# Fitting an antibody to a basic, helical face of Cas2

How do you grip a surface crowded with lysine and arginine? Their charged tips are at home in water, so a binder that covers them generally has to offer something in return, while also accommodating the hydrocarbon stems behind those tips. That was the problem posed by a largely helical site on the CRISPR-associated endoribonuclease Cas2 from an unclassified Spirochaetota bacterium, where basic residues were mixed with glutamates, a tyrosine and a few aliphatic side chains.

The target sequence: MNTWLILYDIRNNKRLRRIAKLMERYGVRVQKSVFEIMCSEKTLEKIRYKSKAILEEEDSLIIIRLCAKCWQKKIQHGVKTDGIGEYKQYIVL

The starting binder, an antibody Fv: VH: EVKLVESGGGLVKPGGSLKLSCAASGFDLSKFDMSWVRQTPEKRLEWVATIFARGRDTYSLDSVKGRFTFFRDNARNTLYLQMSSLRSEDTAMYFCSRLNGPYSMHYWGQGTLVTVSS VL: DVLMTQTPLSLPVGLGDQASISCRSSQSLLGFGGDDALEWYLQKPGQSPKLLIYKASNRASGVPDRFSGSGSGTDFTLKISRVEAEDLGVYYCFQAYDPPPTFGGGTKLEIK

Here is the predicted structure of the unmutated complex.
Amino acid sequence: MNTWLILYDIRNNKRLRRIAKLMERYGVRVQKSVFEIMCSEKTLEKIRYKSKAILEEEDSLIIIRLCAKCWQKKIQHGVKTDGIGEYKQYIVL
Amino acid sequence: EVKLVESGGGLVKPGGSLKLSCAASGFDLSKFDMSWVRQTPEKRLEWVATIFARGRDTYSLDSVKGRFTFFRDNARNTLYLQMSSLRSEDTAMYFCSRLNGPYSMHYWGQGTLVTVSS
Amino acid sequence: DVLMTQTPLSLPVGLGDQASISCRSSQSLLGFGGDDALEWYLQKPGQSPKLLIYKASNRASGVPDRFSGSGSGTDFTLKISRVEAEDLGVYYCFQAYDPPPTFGGGTKLEIK
């Protein structure tokens, strides 16, 4: 089990909705186009596979493995989101 | 006309290696996602890998990871499958296919037979 | 992995009869866009597989209208309204919605 940060920039509204729905099934939205996902490497491969079926040449998707210490030390301003480690850990779509 | 022709199959002992080719014509191989699918002697179909056009990335069956390597040669418009550490359960007819969209395999080659036997 | 179960395994029919083939998946194939990601392939004797149906009910180009697909979620059916000799072979259902992509075990359509 690892925590992943997934960021995307999707240039088409239909594809944007499809990517967002995909990410919501697996994790928690922390920003408009940023998700925190706690899953195994095998599950991440599935997410990557499904994402590639949606993405086009002009789209961007970035996946970063998070270390627990680094994530605990994040600095937030504005609207607070809870992230996976609190409220959403047991809700998997 | 879209056409795919597999070659390179043969008889090999367990632990051996083979290199399969999928020669494409009638389209630019570099623009399409491609798949390898194999058919066992029992006539079961098994997806082996998808080779994505963008990102030059692959997704493959867990049982072949580390043993099968997939390449594109855009200059020759040919897809390759390098197999190593072959096992008896790898015995199958190997097809390549061109995907139209993310999943649908609209064009298939005729297949090339791989037999792994001692 | 998604298990695809086809029934029957063998289906003998008379020419001109209706044929019906069932495919059941171990997980829902209903995609986020509302389409079921279920496909049907036919492999005629001595040939490679060919796509018949995509998104559960859409006929691929060149497929006769006697072929129809139906169902949603986990239960899918392929029907042939009037079987012709050219329809003989093995029918496979297929999903690539949840990787790894998986096929059903096949249904052999043959003349009685």
């Amino acid at each position: 089990m690892n925590t992943w940060l997934i960021l995307y920039d999707i240039r088409n509204n239909k594809r944007l909705r499809r990517i967002a729905k995909l990410m919501e099934r697996y994790g928690v939205r922390v920003q408009k186009s940023v998700f925190e996902i706690m899953c195994s490497e095998k599950t991440l491969e599935k997410i990557r596979y499904k994402s590639k079926a949606i993405l086009e040449e002009e789209d961007s998707l970035i996946i970063i493995r998070l270390c627990a210490k680094c994530w605990q030390k994040k600095i937030q301003h504005g609207v607070k989101t809870d992230g996976i480690g609190e409220y959403k850990q047991y809700i998997v779509l | 006309e879209v056409k795919l022709v597999e070659s390179g199959g043969g008889l090999v002992k367990p632990g051996g290696s083979l290199k399969l080719s999928c020669a494409a014509s009638g389209f630019d191989l570099s623009k399409f996602d491609m798949s390898w699918v194999r058919q066992t002697p029992e006539k079961r179909l098994e997806w082996v890998a998808t080779i994505f056009a963008r990102g030059r990335d692959t997704y493959s069956l867990d049982s072949v990871k580390g043993r099968f390597t997939f390449f594109r040669d855009n200059a020759r418009n040919t897809l390759y499958l390098q197999m190593s550490s072959l096992r008896s359960e790898d015995t199958a007819m190997y097809f390549c296919s061109r995907l139209n969209g993310p999943y649908s395999m609209h064009y298939w080659g005729q297949g090339t037979l791989v037999t792994v036997s001692s | 992995d998604v298990l695809m179960t086809q029934t029957p395994l063998s289906l003998p029919v008379g020419l001109g009869d209706q044929a019906s083939i069932s495919c059941r998946s171990s997980q829902s194939l209903l995609g986020f866009g509302g389409d079921d990601a279920l496909e049907w392939y036919l492999q005629k004797p001595g040939q490679s597989p060919k796509l018949l149906i995509y998104k559960a009910s859409n006929r691929a180009s060149g497929v006769p209208d006697r072929f129809s697909g139906s169902g949603s979620g986990t239960d899918f059916t392929l029907k042939i309204s009037r079987v012709e000799a050219e329809d003989l072979g093995v029918y496979y259902c297929f999903q690539a919605y949840d990787p790894p992509p998986t096929f059903g075990g096949g249904t052999k359509l043959e003349i009685k």

Residues are numbered sequentially along each chain, not by an antibody convention. Those called heavy or light belong to the binder. Nothing was measured in a lab: the structures were predicted, and every effect was judged by computation. Each step was made on the best design so far, which I'll call the working design.

## Light CDR3 and heavy CDR2

We began with light D98Q. The aspartate formed salt bridges with target K46 and K50. The change was predicted to hurt binding. The variant could not be placed reliably on the target, so its contacts were unknown. Glutamine is polar but neutral, which suggests that these lysines needed a negative partner.

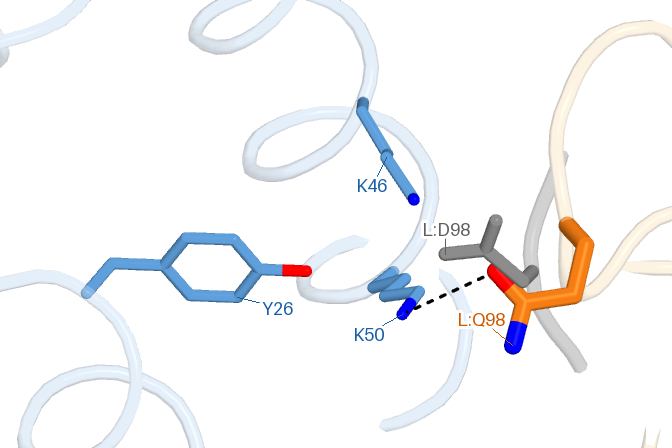
Light D98Q near target Y26, K46 and K50, with the old side chain in gray, the new one in orange and target residues in blue. Dashes in these pictures mark polar contacts in a single prediction; the text goes by what most predictions agree on, which may be fewer bonds.

Next door came light P99G, where the proline lay against target K46, Y49 and K50. Of the two, the working design and the variant, the better predicted binder was the working design. Again no trustworthy pose emerged. Glycine offers no side chain to fill the space, which probably cost nonpolar contact.

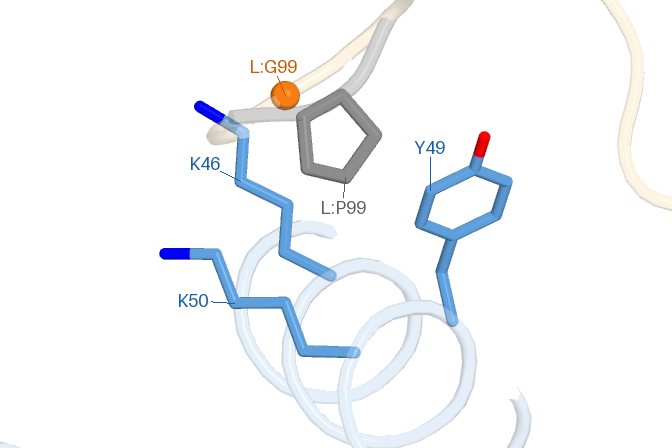
Light P99G, laid onto the earlier design's pose, with target K46, Y49 and K50.

Then came heavy D57Y + light P99D. Heavy D57 paired with target R48 and K52, and the proline still touched target K46, Y49 and K50. Predicted affinity turned out lower, and the binding arrangement was uncertain. One substitution removed a useful-looking charge and the other put a charge in a nonpolar role, so either could have been responsible.

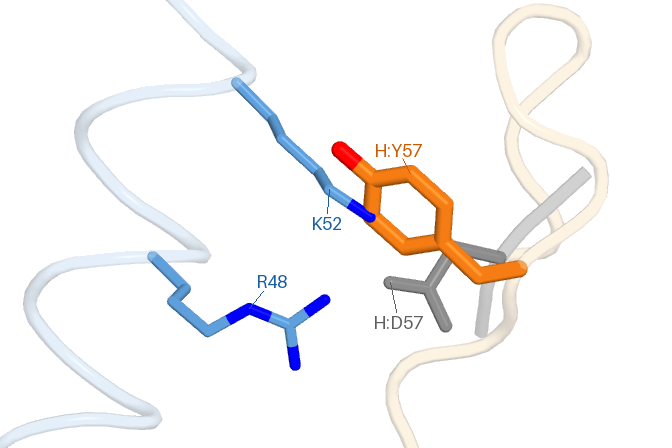
Heavy D57Y, laid onto the earlier design's pose, with target R48 and K52.

In heavy F52Y + light D98T, the phenylalanine had rested on target Y49 and K52, and the aspartate had bridged target K46 and K50. Here predicted binding went down, with no dependable model of the complex. Losing the charge at light 98 would be explanation enough, so we learned little about the added hydroxyl at heavy 52.

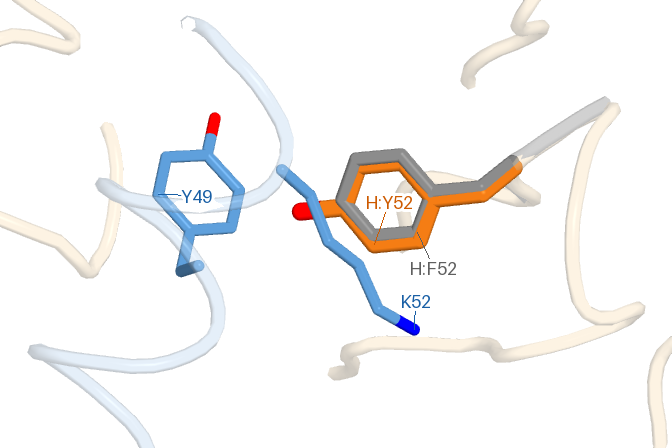
Heavy F52Y, laid onto the earlier design's pose, with target Y49 and K52.

## Around the target's tyrosine

Light A96T + P101N replaced residues that only grazed target Y49. Carrying the pair, the antibody was predicted to be a stronger binder, and it became the working design.

Light N101 now sat against target Y49 and hydrogen-bonded to it, while light T96 had no persistent contact. Heavy T50 also gained a hydrogen bond and close contact with that tyrosine, and heavy Y103 bonded to its backbone. A tyrosine has a polar hydroxyl as well as a ring, and the pair seemed to give it better-matched surroundings. The asparagine is the tempting explanation, but neither substitution was tested alone.

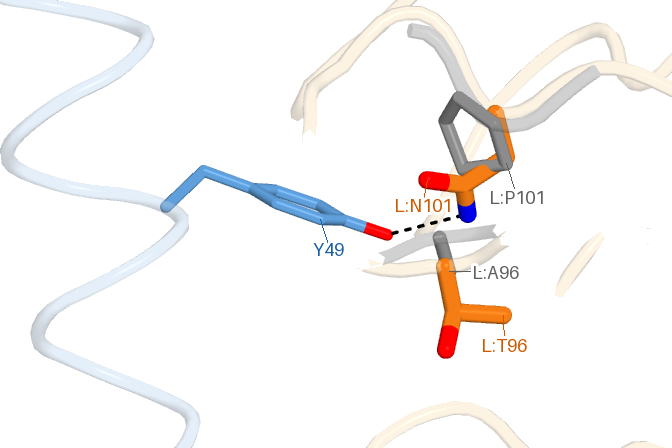
Light P101N and light A96T, with target Y49.

The next step was heavy Y103S + light Y97D. Besides its bond to the backbone of target Y49, heavy Y103 touched that residue and target A53; light Y97 hydrogen-bonded to target R25. The change was predicted to hurt binding badly, and left no credible pose. Both replacements were much shorter than tyrosine, so lost reach and lost ring surface were plausible causes, at either position.

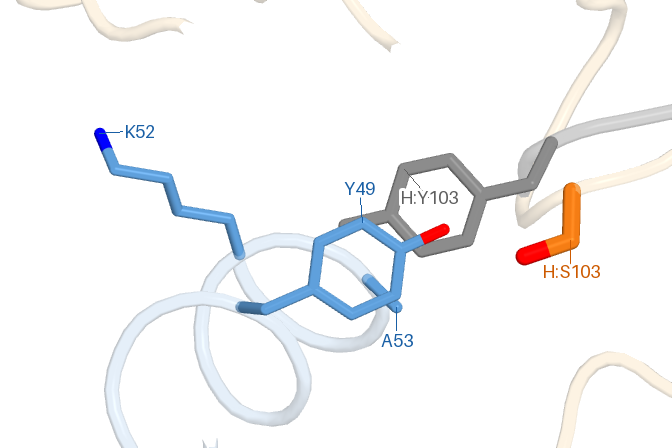
Heavy Y103S, with target Y49, K52 and A53.

## The light loops and heavy CDR3

Light F32Y + D98Y altered a phenylalanine lying across target R18, K21, L22 and R25, along with the aspartate between target K46 and K50. Of the two designs, the working design was by far the better predicted binder. The variant's position on the target was unresolved. A bulky, neutral ring at light 98 could have accounted for that, though the hydroxyl at light 32 may have contributed.

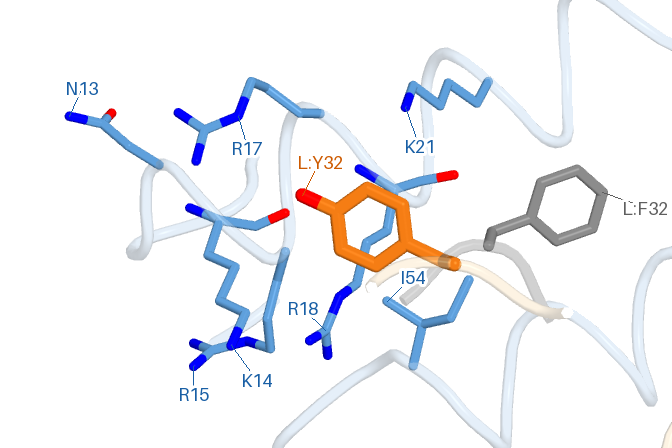
Light F32Y, laid onto the earlier design's pose, with nearby target residues including R18, K21 and I54.

We then had heavy D57L + Y103H. The aspartate was paired with target R48 and K52, and the tyrosine held target Y49 and A53. Computed affinity came out lower.

Heavy L57 leaned on target R48 without answering its charge, and heavy H103 hardly reached target Y49 and A53. The backbone of heavy G55 picked up a hydrogen bond to target R48, but heavy T50 lost its bond to target Y49, light N101 its close fit there, and light F32 its contact with target R18. The loss of salt bridges and the looser hold on the tyrosine were both likely suspects.

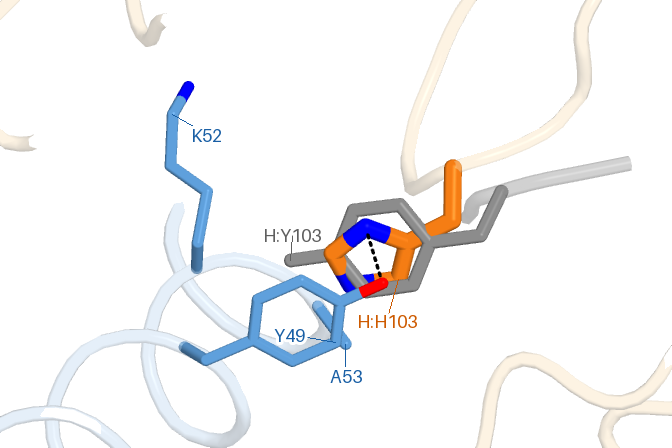
Heavy Y103H, with target Y49, K52 and A53.

Heavy Y103I + light D98L put aliphatic side chains in place of the tyrosine on target Y49 and A53 and the aspartate on target K46 and K50. Predicted binding dropped steeply, and no reliable complex was obtained. Neither new side chain could make a hydrogen bond or salt bridge, so hydrophobic bulk was apparently no substitute in at least one of these places.

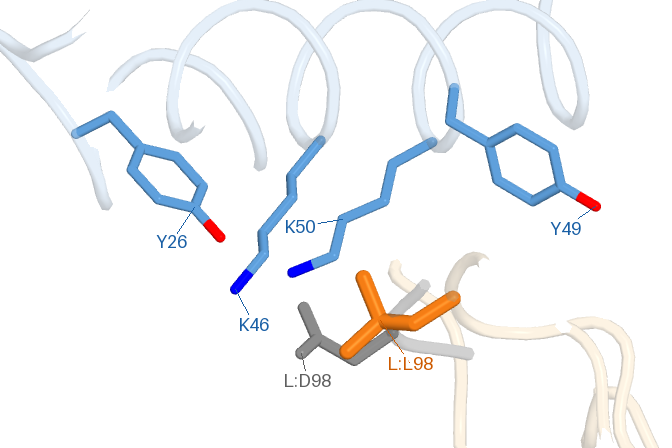
Light D98L, with target Y26, K46, Y49 and K50.

Light G31N changed a CDR1 glycine with no lasting target contact. Carrying it, the antibody was expected to bind about as well as the working design, which we kept. The asparagine found no steady partner either, and neighboring light F32 lost touch with target R18. The position was probably too far from the target for this side chain to matter.

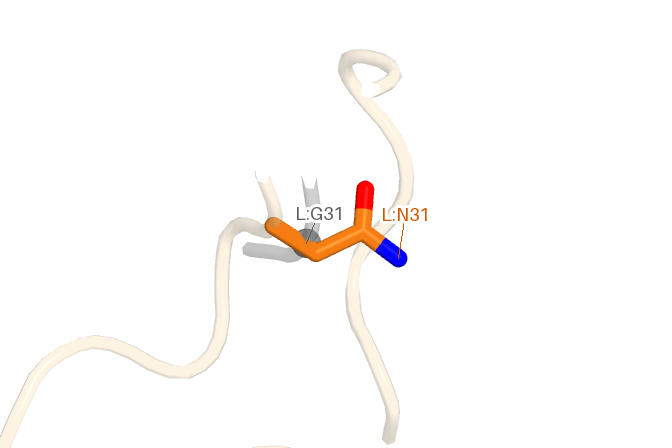
Light G31N, with no target residue close enough to be drawn.

## Heavy CDR2 and light CDR3, on either side of the tyrosine

Heavy D57T removed the carboxylate that paired with target R48 and K52. The change was predicted to weaken binding. Threonine only brushed target R48, and the backbone of light P99 lost a hydrogen bond to target K46. This step isolated heavy 57, and it agreed with the paired tyrosine and leucine substitutions: the negative charge seemed to be what counted.

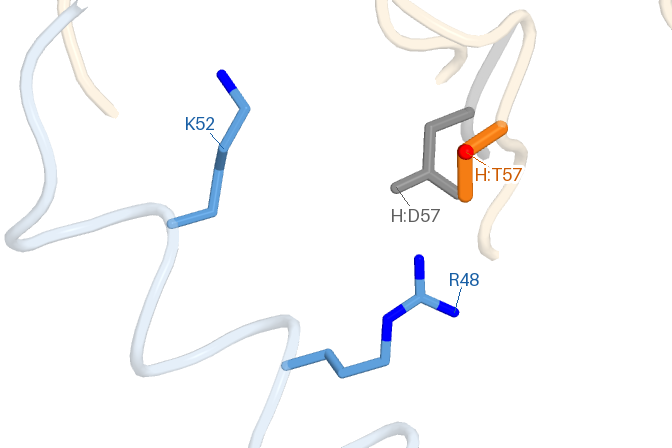
Heavy D57T, with target R48 and K52.

Heavy F52L replaced the ring resting on target Y49 and K52. Between the working design and this variant, the prediction favored the variant, and we carried it forward.

The leucine kept only the contact with target K52. That lysine gained a salt bridge with heavy D33 and contact with heavy Y103, while giving up its bridge to heavy D57. There were other costs: heavy T50 let go of target Y49, and heavy K65 came near the like-charged target K42. Perhaps the smaller side chain let the target's K52 settle better, but contacts this mixed did not clearly explain the gain.

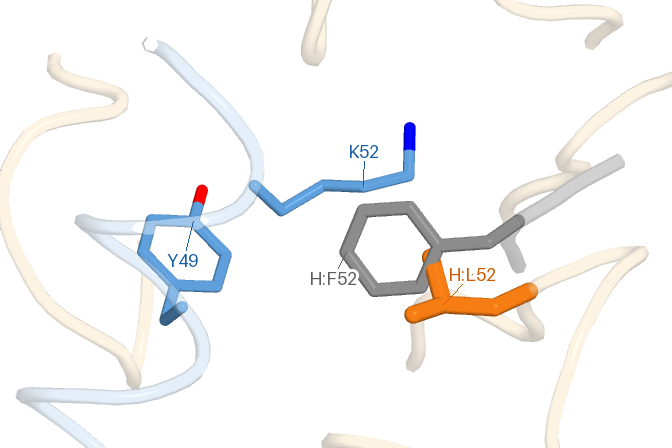
Heavy F52L, with target Y49 and K52.

Next was heavy G55D + light P99I. The glycine had no regular contact, and the proline lay against target K46 and Y49. Predicted affinity turned out higher, and this became the working design.

Heavy D55 formed a salt bridge with target K52, and light I99 spread across target E45, K46 and Y49. Light Y97 gained a hydrogen bond to target R25, and light D98 drew close to target K50, which light F32 no longer touched. Heavy K65 also lost its unfavorable closeness to target K42. An acid for a lysine's tip and hydrocarbon for the stems both made chemical sense, but the credit could not be divided.

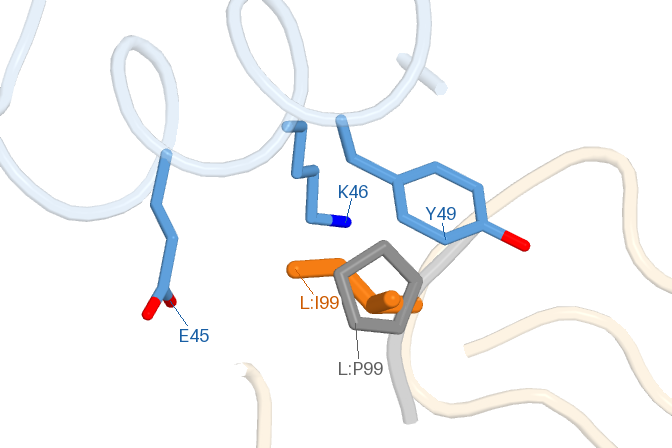
Light P99I, with target E45, K46 and Y49.

In heavy L52A + Y59I, the leucine had contacted target K52, and the tyrosine target E45 and Y49. Binding, as modelled, went down. Heavy I59 kept the tyrosine's partners, but heavy A52 scarcely reached the lysine, and light Y97 lost its bond to target R25. Alanine may have been too small, although losing the ring at heavy 59 could also have mattered.

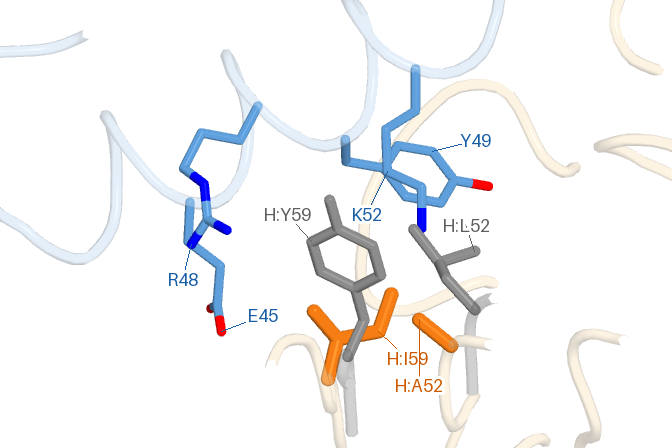
Heavy Y59I and heavy L52A, with target E45, R48, Y49 and K52.

Light I99N exchanged the isoleucine on target E45, K46 and Y49 for a polar residue of similar size. Carrying it, the antibody was predicted to be a far weaker binder.

Yet the asparagine hydrogen-bonded to target E45, bonded through its backbone to target K46, and still touched target Y49. New hydrogen bonds need not be a net gain, since polar groups give up water to make them. Taken with the glycine and aspartate variants, this suggested that light 99 needed nonpolar bulk against the stems of its charged neighbors.

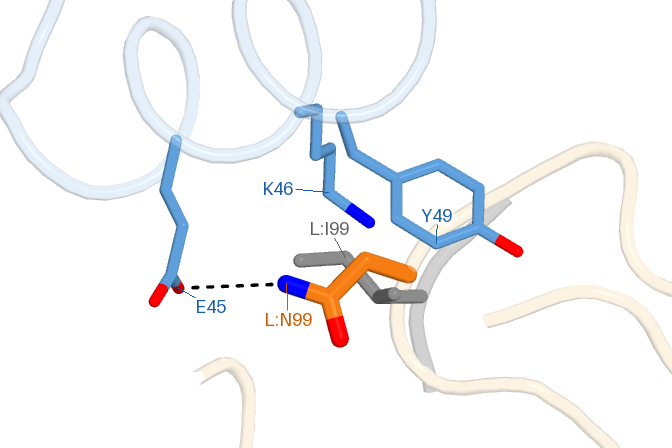
Light I99N, with target E45, K46 and Y49.

Heavy L52V shortened the side chain touching target K52. The change was predicted to be roughly neutral, so the leucine stayed. Valine preserved the contact, suggesting that either medium-sized aliphatic residue would serve.

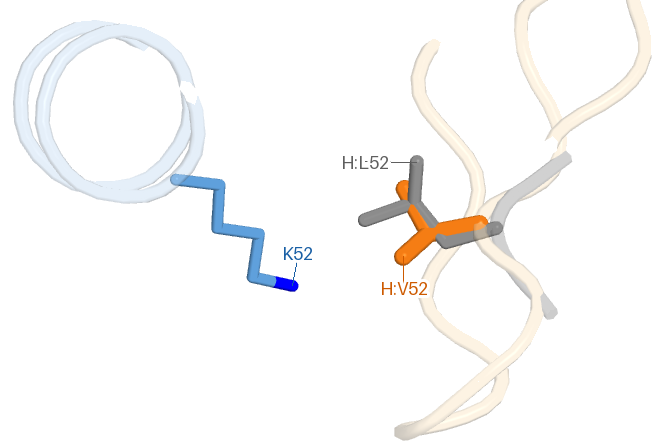
Heavy L52V, with target K52.

## The whole interface

The best design overall carried heavy F52L + G55D and light A96T + P99I + P101N. It was predicted to bind far better than the starting antibody, with a confidently modelled interface.

Its sequence: VH: EVKLVESGGGLVKPGGSLKLSCAASGFDLSKFDMSWVRQTPEKRLEWVATILARDRDTYSLDSVKGRFTFFRDNARNTLYLQMSSLRSEDTAMYFCSRLNGPYSMHYWGQGTLVTVSS VL: DVLMTQTPLSLPVGLGDQASISCRSSQSLLGFGGDDALEWYLQKPGQSPKLLIYKASNRASGVPDRFSGSGSGTDFTLKISRVEAEDLGVYYCFQTYDIPNTFGGGTKLEIK

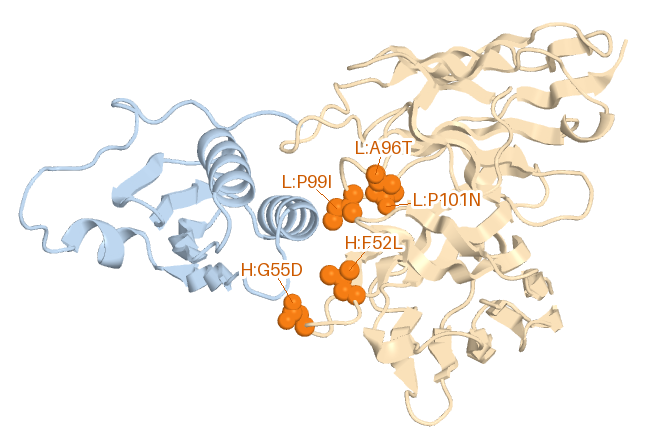
The final complex, with the target in pale blue, the binder in pale orange and the side chains that differ from the start as orange spheres.

So what did this target want? The predictions favored acids facing its basic residues: light D98 for target K46 and K50, and heavy D57 for target R48, each supported by a single substitution. Heavy D55, facing target K52, fit the same pattern but arrived in a pair. In the framework, heavy D62 and K65 met target K42 and E45, respectively, and were never varied.

Between the charges, the predictions favored well-fitted hydrocarbon: isoleucine at light 99, and leucine or valine at heavy 52. Around target Y49, the best model combined the rings of heavy Y59 and Y103 with hydrogen bonds from heavy Y103, light N101 and the backbone of light T96. Light F32 and Y97 held the region around target R25. These aromatic residues looked worth keeping, though they were only ever changed in pairs.

Above all, the predictions argued against neutralizing light 98 or heavy 57, and against stripping the side chain from light 99 or making it polar.